# Side-chain choices in a minibinder for an RNA 2',3'-cyclic phosphodiesterase

The target, an RNA 2',3'-cyclic phosphodiesterase from unclassified Chloroflexota: MRLFIAIPLPSDVAASAFAALPDLAGLRRVEPELMHLTLAFLGSTPDDRLDAVIAAVRSAADGHAAFDIELDHAGRFPKSGPPRVAWLGMSAGADDASALATAVRDALVARSIAFDEKPFRAHVTLGRVREKATTKEARAIATALDAVRMSPLRFTADAVHVIESHVSSKGPRYTSRAAVPLSVGGKRVGGSPGDDHRARDDRRSVPRPPRA

The starting minibinder, 66 residues long: SGELQALLAEFLRRMQEGLPKMAPDERKEFLEFWNEAKKEYANDPAGMEKALRTFLDEMEDQVNFQ

Folding the sequences together gives this model.
């Protein structure tokens, strides 16, 4: 099975994130229902290792409180030359996301579960540049990203998902194999205006795996 | 259209020739993709073209990050 570990975006936040960037020639946009913050990318994983992956995520989540994320700027990878990935970054929540990603990755190492060891960079992918994109198209994408103006998009990270990815006739499809709640913490006490409701029903639409 | 025919030819070539490094489960997934796409887009050439382009892009992403 093909696995990754992530925090999905709520549907209203994902719709707003999708609206931050127009359609651009040469850019494959991520559909809103597939948007996520990746903590670890596992890729091809033996089916009999799924329970160990879920156990690793539970172990990591037990030590971490729910936290707030503010998506507040656009960027790209690489930082120089032709862009390959367009993304939204965060100032609020970046350190908490990094600590959680480290805990998840350490729990995977402890269980001898392979994952992509590239450094964690907290981001939400908006789109990927096609391999055959022209230089003119790549420059237009970079210019559009530099021109992005956005109000911060806020949501609470309150669960970590183990996500299985497939390629369907309608494009990539994600199935949540587990949703592991983060600990109830002090960040919810007096801090989240209007985010007290925590009903989650995201099994029908889950994030696409990141490239990094 | 000619573009659709080119995408079909490339897809079939890659499915037959490009899969020796894939896990057996991944190969089965690509065959399931093709069977689904034929049913879903039997009378929708534009939908089939989009599905094939998305699939070929996804295959290239996996090669570049695996």
């Amino acid at each position: 099975m093909r696995l990754f570990i992530a925090i999905p975006l709520p549907s209203d936040v994902a719709a707003s994130a999708f609206a931050a960037l127009p359609d651009l020639a040469g850019l494959r946009r991520v559909e809103p229902e597939l948007m996520h913050l990746t903590l670890a990318f596992l890729g091809s994983t033996p089916d009999d290792r799924l329970d160990a992956v879920i156990a690793a995520v539970r172990s990591a989540a037990d030590g971490h409180a729910a936290f707030d994320i503010e998506l507040d700027h656009a960027g790209r990878f690489p930082k120089s030359g032709p862009p390959r990935v367009a993304w939204l970054g965060m100032s609020a929540g970046a350190d908490d996301a990094s600590a959680l990603a480290t805990a998840v990755r350490d729990a995977l190492v402890a269980r001898s579960i392979a994952f992509d060891e590239k450094p964690f960079r907290a981001h939400v992918t908006l789109g990927r540049v096609r391999e055959k994109a022209t230089t003119k198209e790549a420059r237009a994408i970079a210019t559009a990203l530099d021109a992005v103006r956005m109000s911060p998009l806020r949501f609470t990270a309150d669960a970590v998902h183990v996500i299985e990815s497939h390629v369907s006739s309608k494009g990539p499809r994600y199935t949540s194999r587990a949703a592991v709640p983060l600990s109830v913490g002090g960040k919810r006490v007096g801090g989240s205006p209007g985010d007290d409701h925590r009903a989650r029903d995201d099994r029908r639409s889950v994030p696409r795996p990141p490239r990094a | 259209s000619g573009e659709l025919q080119a995408l079909l030819a490339e897809f079939l070539r890659r499915m037959q020739e490009g899969l020796p490094k894939m896990a057996p489960d991944e190969r089965k997934e690509f065959l399931e993709f093709w069977n689904e796409a034929k049913k879903e887009y039997a009378n929708d050439p534009a939908g089939m073209e989009k599905a094939l382009r998305t699939f070929l892009d996804e295959m290239e992403d996996q090669v570049n990050f695996q």

The site on the target includes strand residues Met1, Arg2, Arg28, Phe41, Ser44, Arg128, Ser165 and His166. Loops contribute Asp116, Arg130 to Lys132, and Val167 to Pro172. All structures and changes in binding here come from computation, not measurement.

## 1. p.Glu26Arg and p.Phe65Leu

Q: The starting design is the current lead, and it has no reliable pose from which to read contacts. What happens with p.Glu26Arg in its second helix and p.Phe65Leu in its terminal loop?

A: Predicted binding stays about the same, and neither mutation is kept. The pose remains unresolved, so contacts offer no explanation.

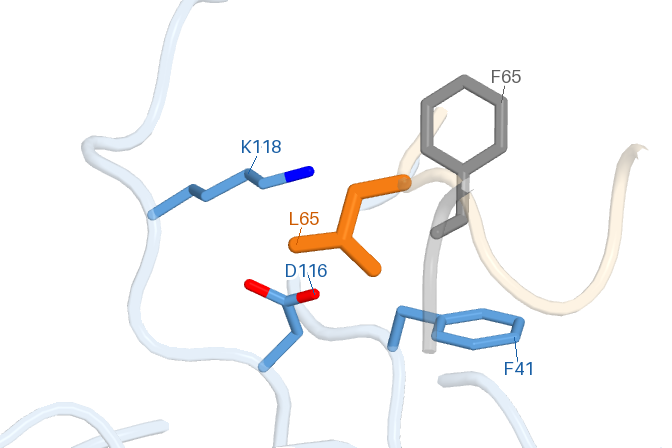
The p.Phe65Leu position near target Phe41, Asp116 and Lys118, with the old binder overlaid on the new pose (old side chain gray, new orange, target residues blue). These views use one predicted model apiece and draw its polar contacts as dashes; a bond that most other predictions lack is treated as absent in the text.

## 2. p.Phe65Gly

Q: Binder Phe65 has no assignable partner. What does removing its side chain with p.Phe65Gly do?

A: It makes essentially no difference to predicted binding. The binder still cannot be placed reliably, and the starting design remains the current lead.

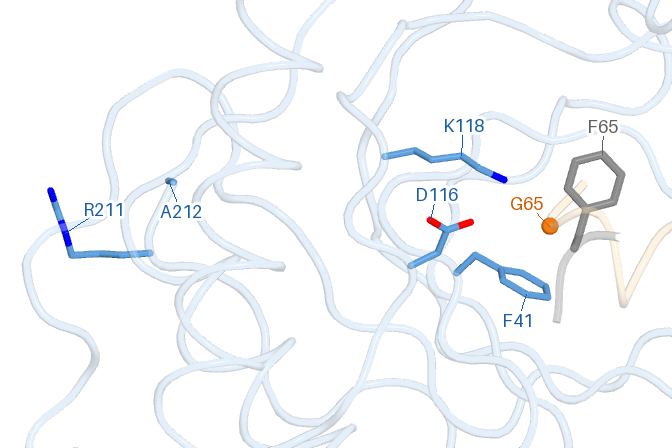
Binder p.Phe65Gly with target Phe41, Asp116 and Lys118.

## 3. p.Glu58Gln and p.Gln62Ile

Q: In binder helix 3, where contacts are likewise undefined, p.Glu58Gln removes a charge and p.Gln62Ile replaces an amide with hydrocarbon. How does this candidate compare?

A: The pair is predicted to boost binding, making this the current lead. A defined pose appears: Gln58 rests against target Val167, Gly171 and Pro172 and hydrogen-bonds to the Ser168 backbone, while Ile62 lies against target Arg2. These footholds may settle the helix, though neither mutation can be credited separately.

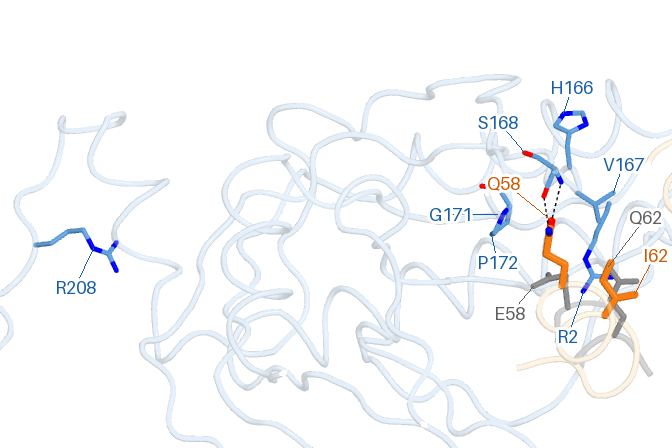
Binder p.Glu58Gln and p.Gln62Ile with target Arg2, Val167, Ser168, Gly171 and Pro172.

## 4. p.Phe65Gly

Q: In the current lead, loop residue Phe65 makes no consistent contact with the target. What does p.Phe65Gly do in this background?

A: This time it is predicted to boost binding, and it is kept. Gly65 only grazes target Phe41, which explains little. Shedding an unused ring or freeing the tail may matter only once the binder has a settled position.

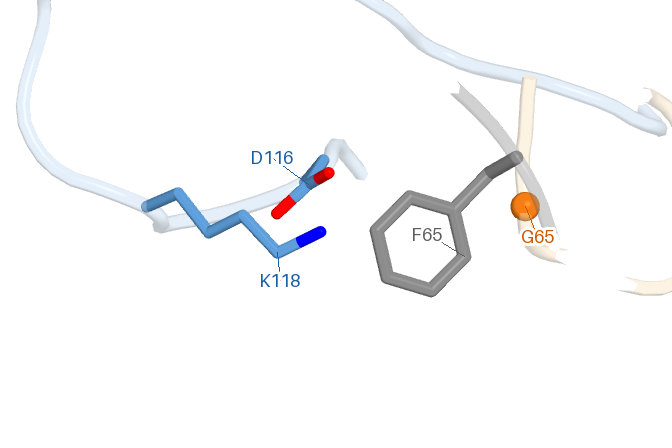
Binder p.Phe65Gly with target Asp116 and Lys118.

## 5. p.Phe55Leu

Q: Phe55 in binder helix 3 sits against target Val167 and Ser169. What follows from the smaller side chain of p.Phe55Leu?

A: A boost in binding is predicted, and the mutation carries forward. Leu55 retains only the Ser169 contact, and binder Glu29 and Phe30 lose interactions with Val167. However, binder Asp61 gains a salt bridge to target Arg128, and the binder's Gln66 backbone hydrogen-bonds to target Arg2. Less bulk may let helix 3 settle toward these arginines.

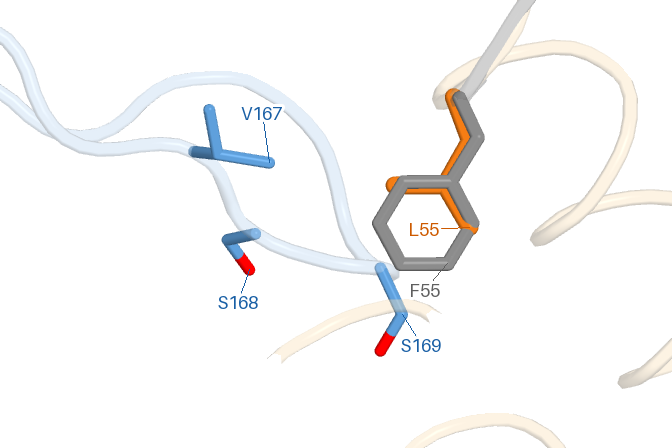
Binder p.Phe55Leu with target Val167, Ser168 and Ser169.

## 6. p.Glu26Asp and p.Glu40Lys

Q: In binder helix 2, Glu26 forms a salt bridge with target Arg2 and touches Ser44, while Glu40 pairs with target Lys170. What do p.Glu26Asp and p.Glu40Lys do together?

A: They are predicted to diminish binding sharply and are dropped. The shorter Asp26 scarcely reaches either partner, and Lys40 puts a positive charge beside Lys170. Binder Asp25 also loses hydrogen bonds to target Met1 and Ser44. The broken charge pairs are a likely cause, with each mutation's share unknown.

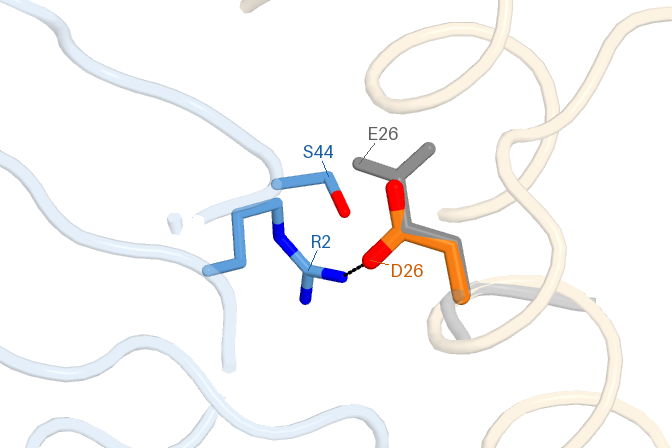
Binder p.Glu26Asp with target Arg2 and Ser44.

## 7. p.Asp57Gln and p.Asp61Tyr

Q: On binder helix 3, Asp57 touches target Arg28 and forms a salt bridge with Arg130, while Asp61 pairs with target Arg28 and Arg128. How does a candidate with p.Asp57Gln and p.Asp61Tyr fare?

A: Binding is predicted to diminish greatly, so the current lead stands. No dependable pose remains. Both replacements can hydrogen-bond, but neither supplies the negative charge that this arginine cluster probably favors.

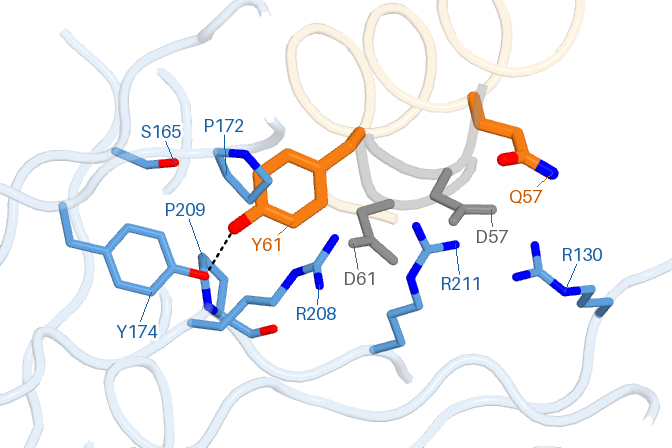
Binder p.Asp57Gln and p.Asp61Tyr with target Arg130, Ser165, Pro172 and Tyr174.

## 8. p.Gln58Ile

Q: Binder Gln58, in helix 3, nestles among target Val167, Gly171 and Pro172 and hydrogen-bonds to the Ser168 backbone. What is the effect of p.Gln58Ile?

A: This single mutation is predicted to diminish binding severely and is discarded. The binder's placement becomes uncertain. Isoleucine branches near the backbone and has no side-chain hydrogen-bonding group, which suggests that this loop needs glutamine's reach and amide.

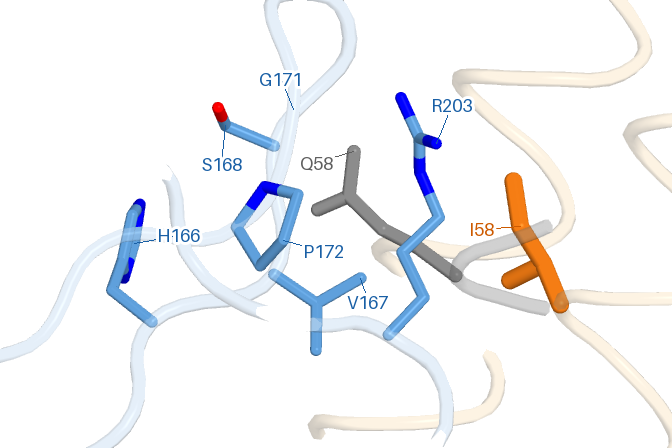
Binder p.Gln58Ile with target Val167, Ser168, Gly171 and Pro172.

## 9. p.Ala51Leu

Q: Ala51 in binder helix 3 just brushes target Ser169. What comes of enlarging it with p.Ala51Leu?

A: Leucine is predicted to boost binding and joins the current lead. It packs against Ser169, plausibly filling space that alanine leaves open. Contacts also change farther away: the binder's Ala23 backbone hydrogen-bonds to target Ser44, and binder Asp25 trades its bonds to target Met1 and Ser44 for a place beside the like-charged Asp47.

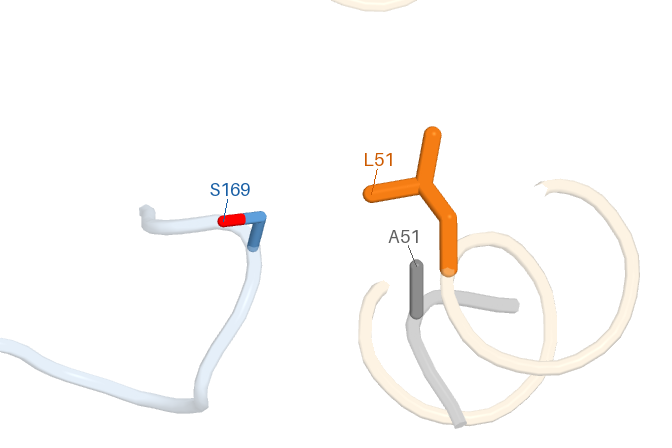
Binder p.Ala51Leu with target Ser169.

## 10. p.Asp25Tyr and p.Asp57Ala

Q: Binder Asp25, in helix 2, lies against target Asp47 and hydrogen-bonds to its backbone. Binder Asp57 still touches target Arg28 and pairs with Arg130. What results from p.Asp25Tyr with p.Asp57Ala?

A: The combination is predicted to diminish binding steeply and is not retained. The pose is no longer well defined. As in candidate 7, losing the charge at 57 is a plausible cause, but the bulky Tyr25 could also contribute.

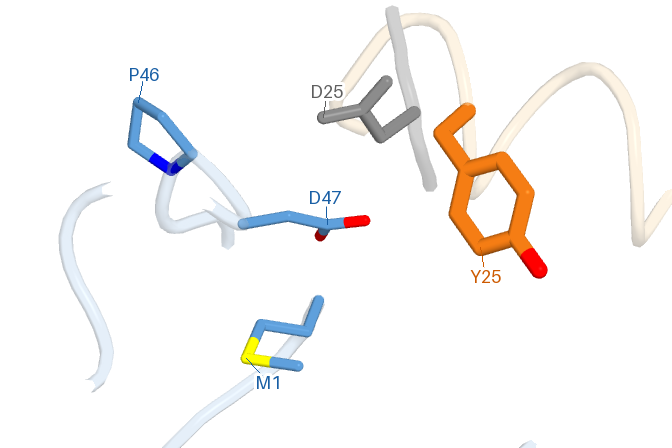
Binder p.Asp25Tyr with target Met1, Pro46 and Asp47.

## 11. p.Tyr41His

Q: Tyr41 in binder helix 2 makes glancing contact with target Ser169. How does p.Tyr41His compare?

A: Predicted binding is about level, and tyrosine stays. His41 has no persistent target partner, suggesting that the original contact contributes little.

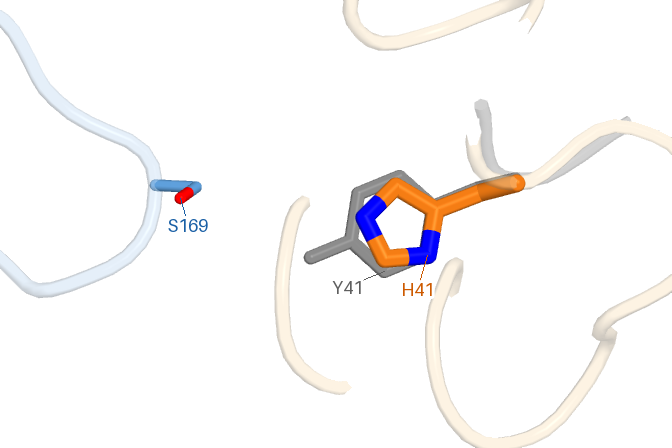
Binder p.Tyr41His with target Ser169.

## 12. p.Glu26His and p.Phe33Asn

Q: In binder helix 2, Glu26 pairs with target Arg2 and hydrogen-bonds to Ser44, while Phe33 covers target Val167 and Ser168. What happens with p.Glu26His and p.Phe33Asn?

A: Predictions show greatly diminished binding, and both are set aside. The pose shifts, His26 only skims Arg2, and Asn33 finds no stable contact. Losing the salt bridge, the nonpolar cover over Val167, or both could account for this.

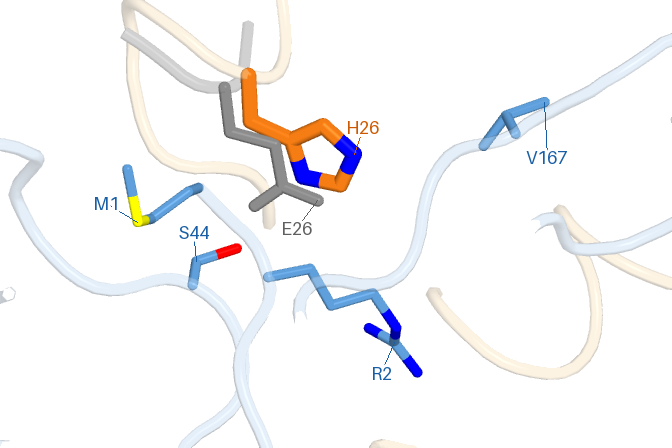
Binder p.Glu26His with target Met1, Arg2, Ser44 and Val167.

## 13. p.Phe33Val and p.Glu60Ala

Q: Binder Phe33 rests on target Val167 and Ser168. Glu60, in binder helix 3, pairs with target Arg84 and hydrogen-bonds to the backbone of target Glu131, close to that residue's negative charge. What do p.Phe33Val and p.Glu60Ala bring?

A: Together they are predicted to boost binding, and both are kept. Val33 preserves the loop contacts that asparagine loses, while Ala60 lightly touches target Arg28. Binder Glu10 now meets target Lys132, and binder Asp25 leaves target Asp47 to regain its bonds to Met1 and Ser44. Relief of charge repulsion with nonpolar packing intact is a reasonable explanation, although the two mutations are not tested apart.

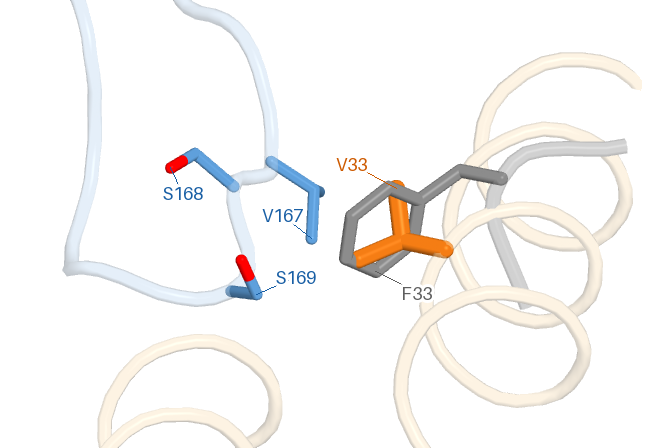
Binder p.Phe33Val with target Val167, Ser168 and Ser169.

## 14. p.Ala23Glu

Q: Ala23, in a binder loop, has marginal contact with target Ser44. What does p.Ala23Glu change?

A: Binding is predicted to hold roughly steady, so alanine remains. Glu23 sits against Ser44, but packing is lost between binder Glu10 and target Lys132, and between binder Phe30 and target Val167. These changes may cancel.

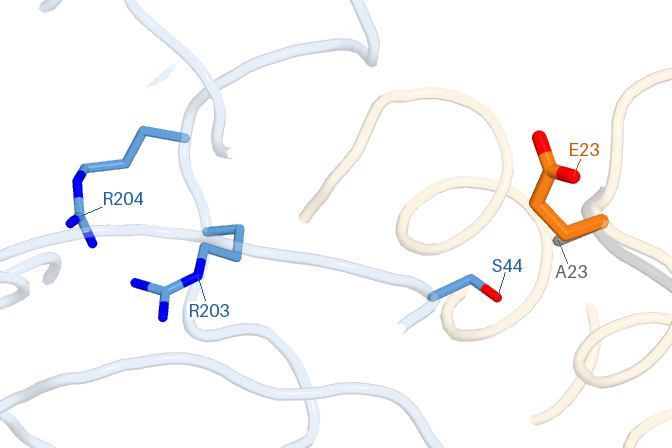
Binder p.Ala23Glu with target Ser44, Arg203 and Arg204.

## 15. p.Leu51Lys

Q: Leu51 in binder helix 3 leans on target Ser169. How does the charged side chain of p.Leu51Lys fare?

A: Lysine is predicted to diminish binding strongly, and leucine stays. Lys51 hydrogen-bonds to the Ser169 backbone, but the pose shifts. Helix 3 gains contacts along target Arg130 to Lys132, while helix 2 loses packing against target Ser44, His166 and Val167. The new bonds apparently do not repay that disruption.

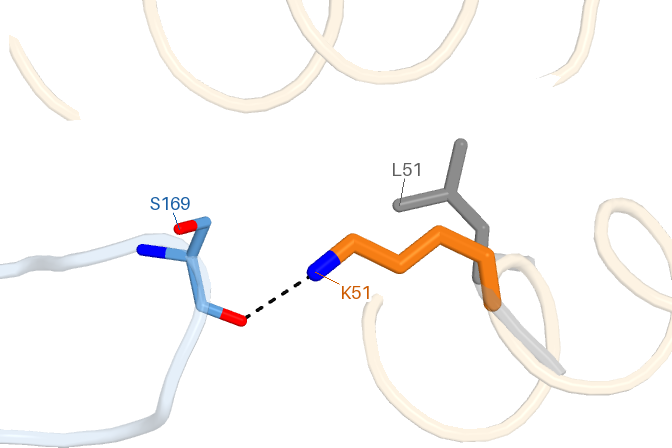
Binder p.Leu51Lys with target Ser169, the old binder superimposed on the new pose.

## 16. p.Arg14Ser and p.Glu26Phe

Q: Arg14 in binder helix 1 forms a salt bridge with target Glu131, and Glu26 in helix 2 now rests against target Ser44. What follows from p.Arg14Ser and p.Glu26Phe?

A: This candidate is predicted to diminish binding and is not adopted. Phe26 lies against target Arg2, but Ser14 has no lasting contact, and binder Glu29 loses its packing against target His166. The aromatic contact probably fails to offset these losses, though either mutation could be responsible.

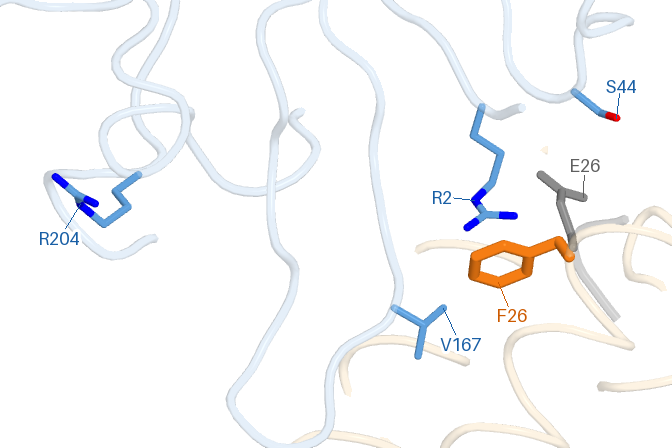
Binder p.Glu26Phe with target Arg2, Ser44 and Val167.

## The resulting design

Candidate 13 is the best overall, with a confidently modelled interface and far better predicted binding than the start. It carries p.Phe33Val, p.Ala51Leu, p.Phe55Leu, p.Glu58Gln, p.Glu60Ala, p.Gln62Ile and p.Phe65Gly.

Its sequence: SGELQALLAEFLRRMQEGLPKMAPDERKEFLEVWNEAKKEYANDPAGMEKLLRTLLDQMADIVNGQ

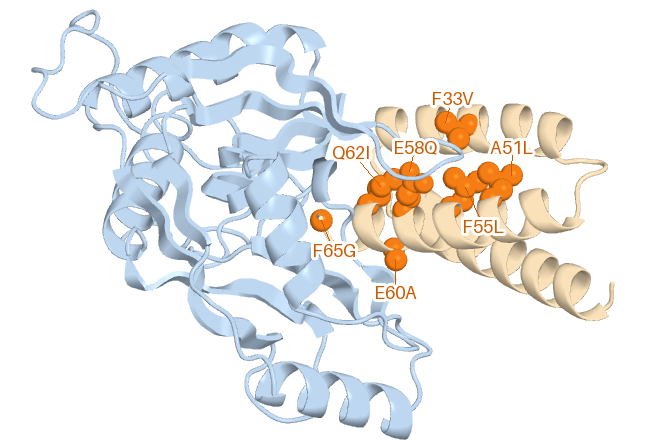
The whole final complex, with the target pale blue, the binder pale orange and side chains that differ from the start as orange spheres.

## What this target wants

The predictions favor a close fit around the target's loop from Val167 to Pro172. Single mutations support glutamine at binder position 58, where it bonds to the loop backbone, and leucine at 51 and 55. A nonpolar residue at 33 also appears suitable, with valine large enough.

They also favor complementary charges: binder Asp57 and Asp61 facing target Arg28, Arg128 and Arg130, and binder Glu10 and Arg14 facing target Lys132 and Glu131, respectively. Near target Met1, Arg2 and Ser44, the preferred binder has Asp25, Glu26 and a nonpolar Ile62. These assignments rest on modelled contacts and paired mutations, so they are less certain individually. Small residues suit positions 60 and 65 in the settled pose.

The predictions argue against neutralizing the acidic pair at 57 and 61, placing isoleucine at 58 or lysine at 51, and, more tentatively, replacing Glu26 or setting a positive charge beside target Lys170. A new contact is worth pursuing only if it outweighs what the rest of the interface gives up.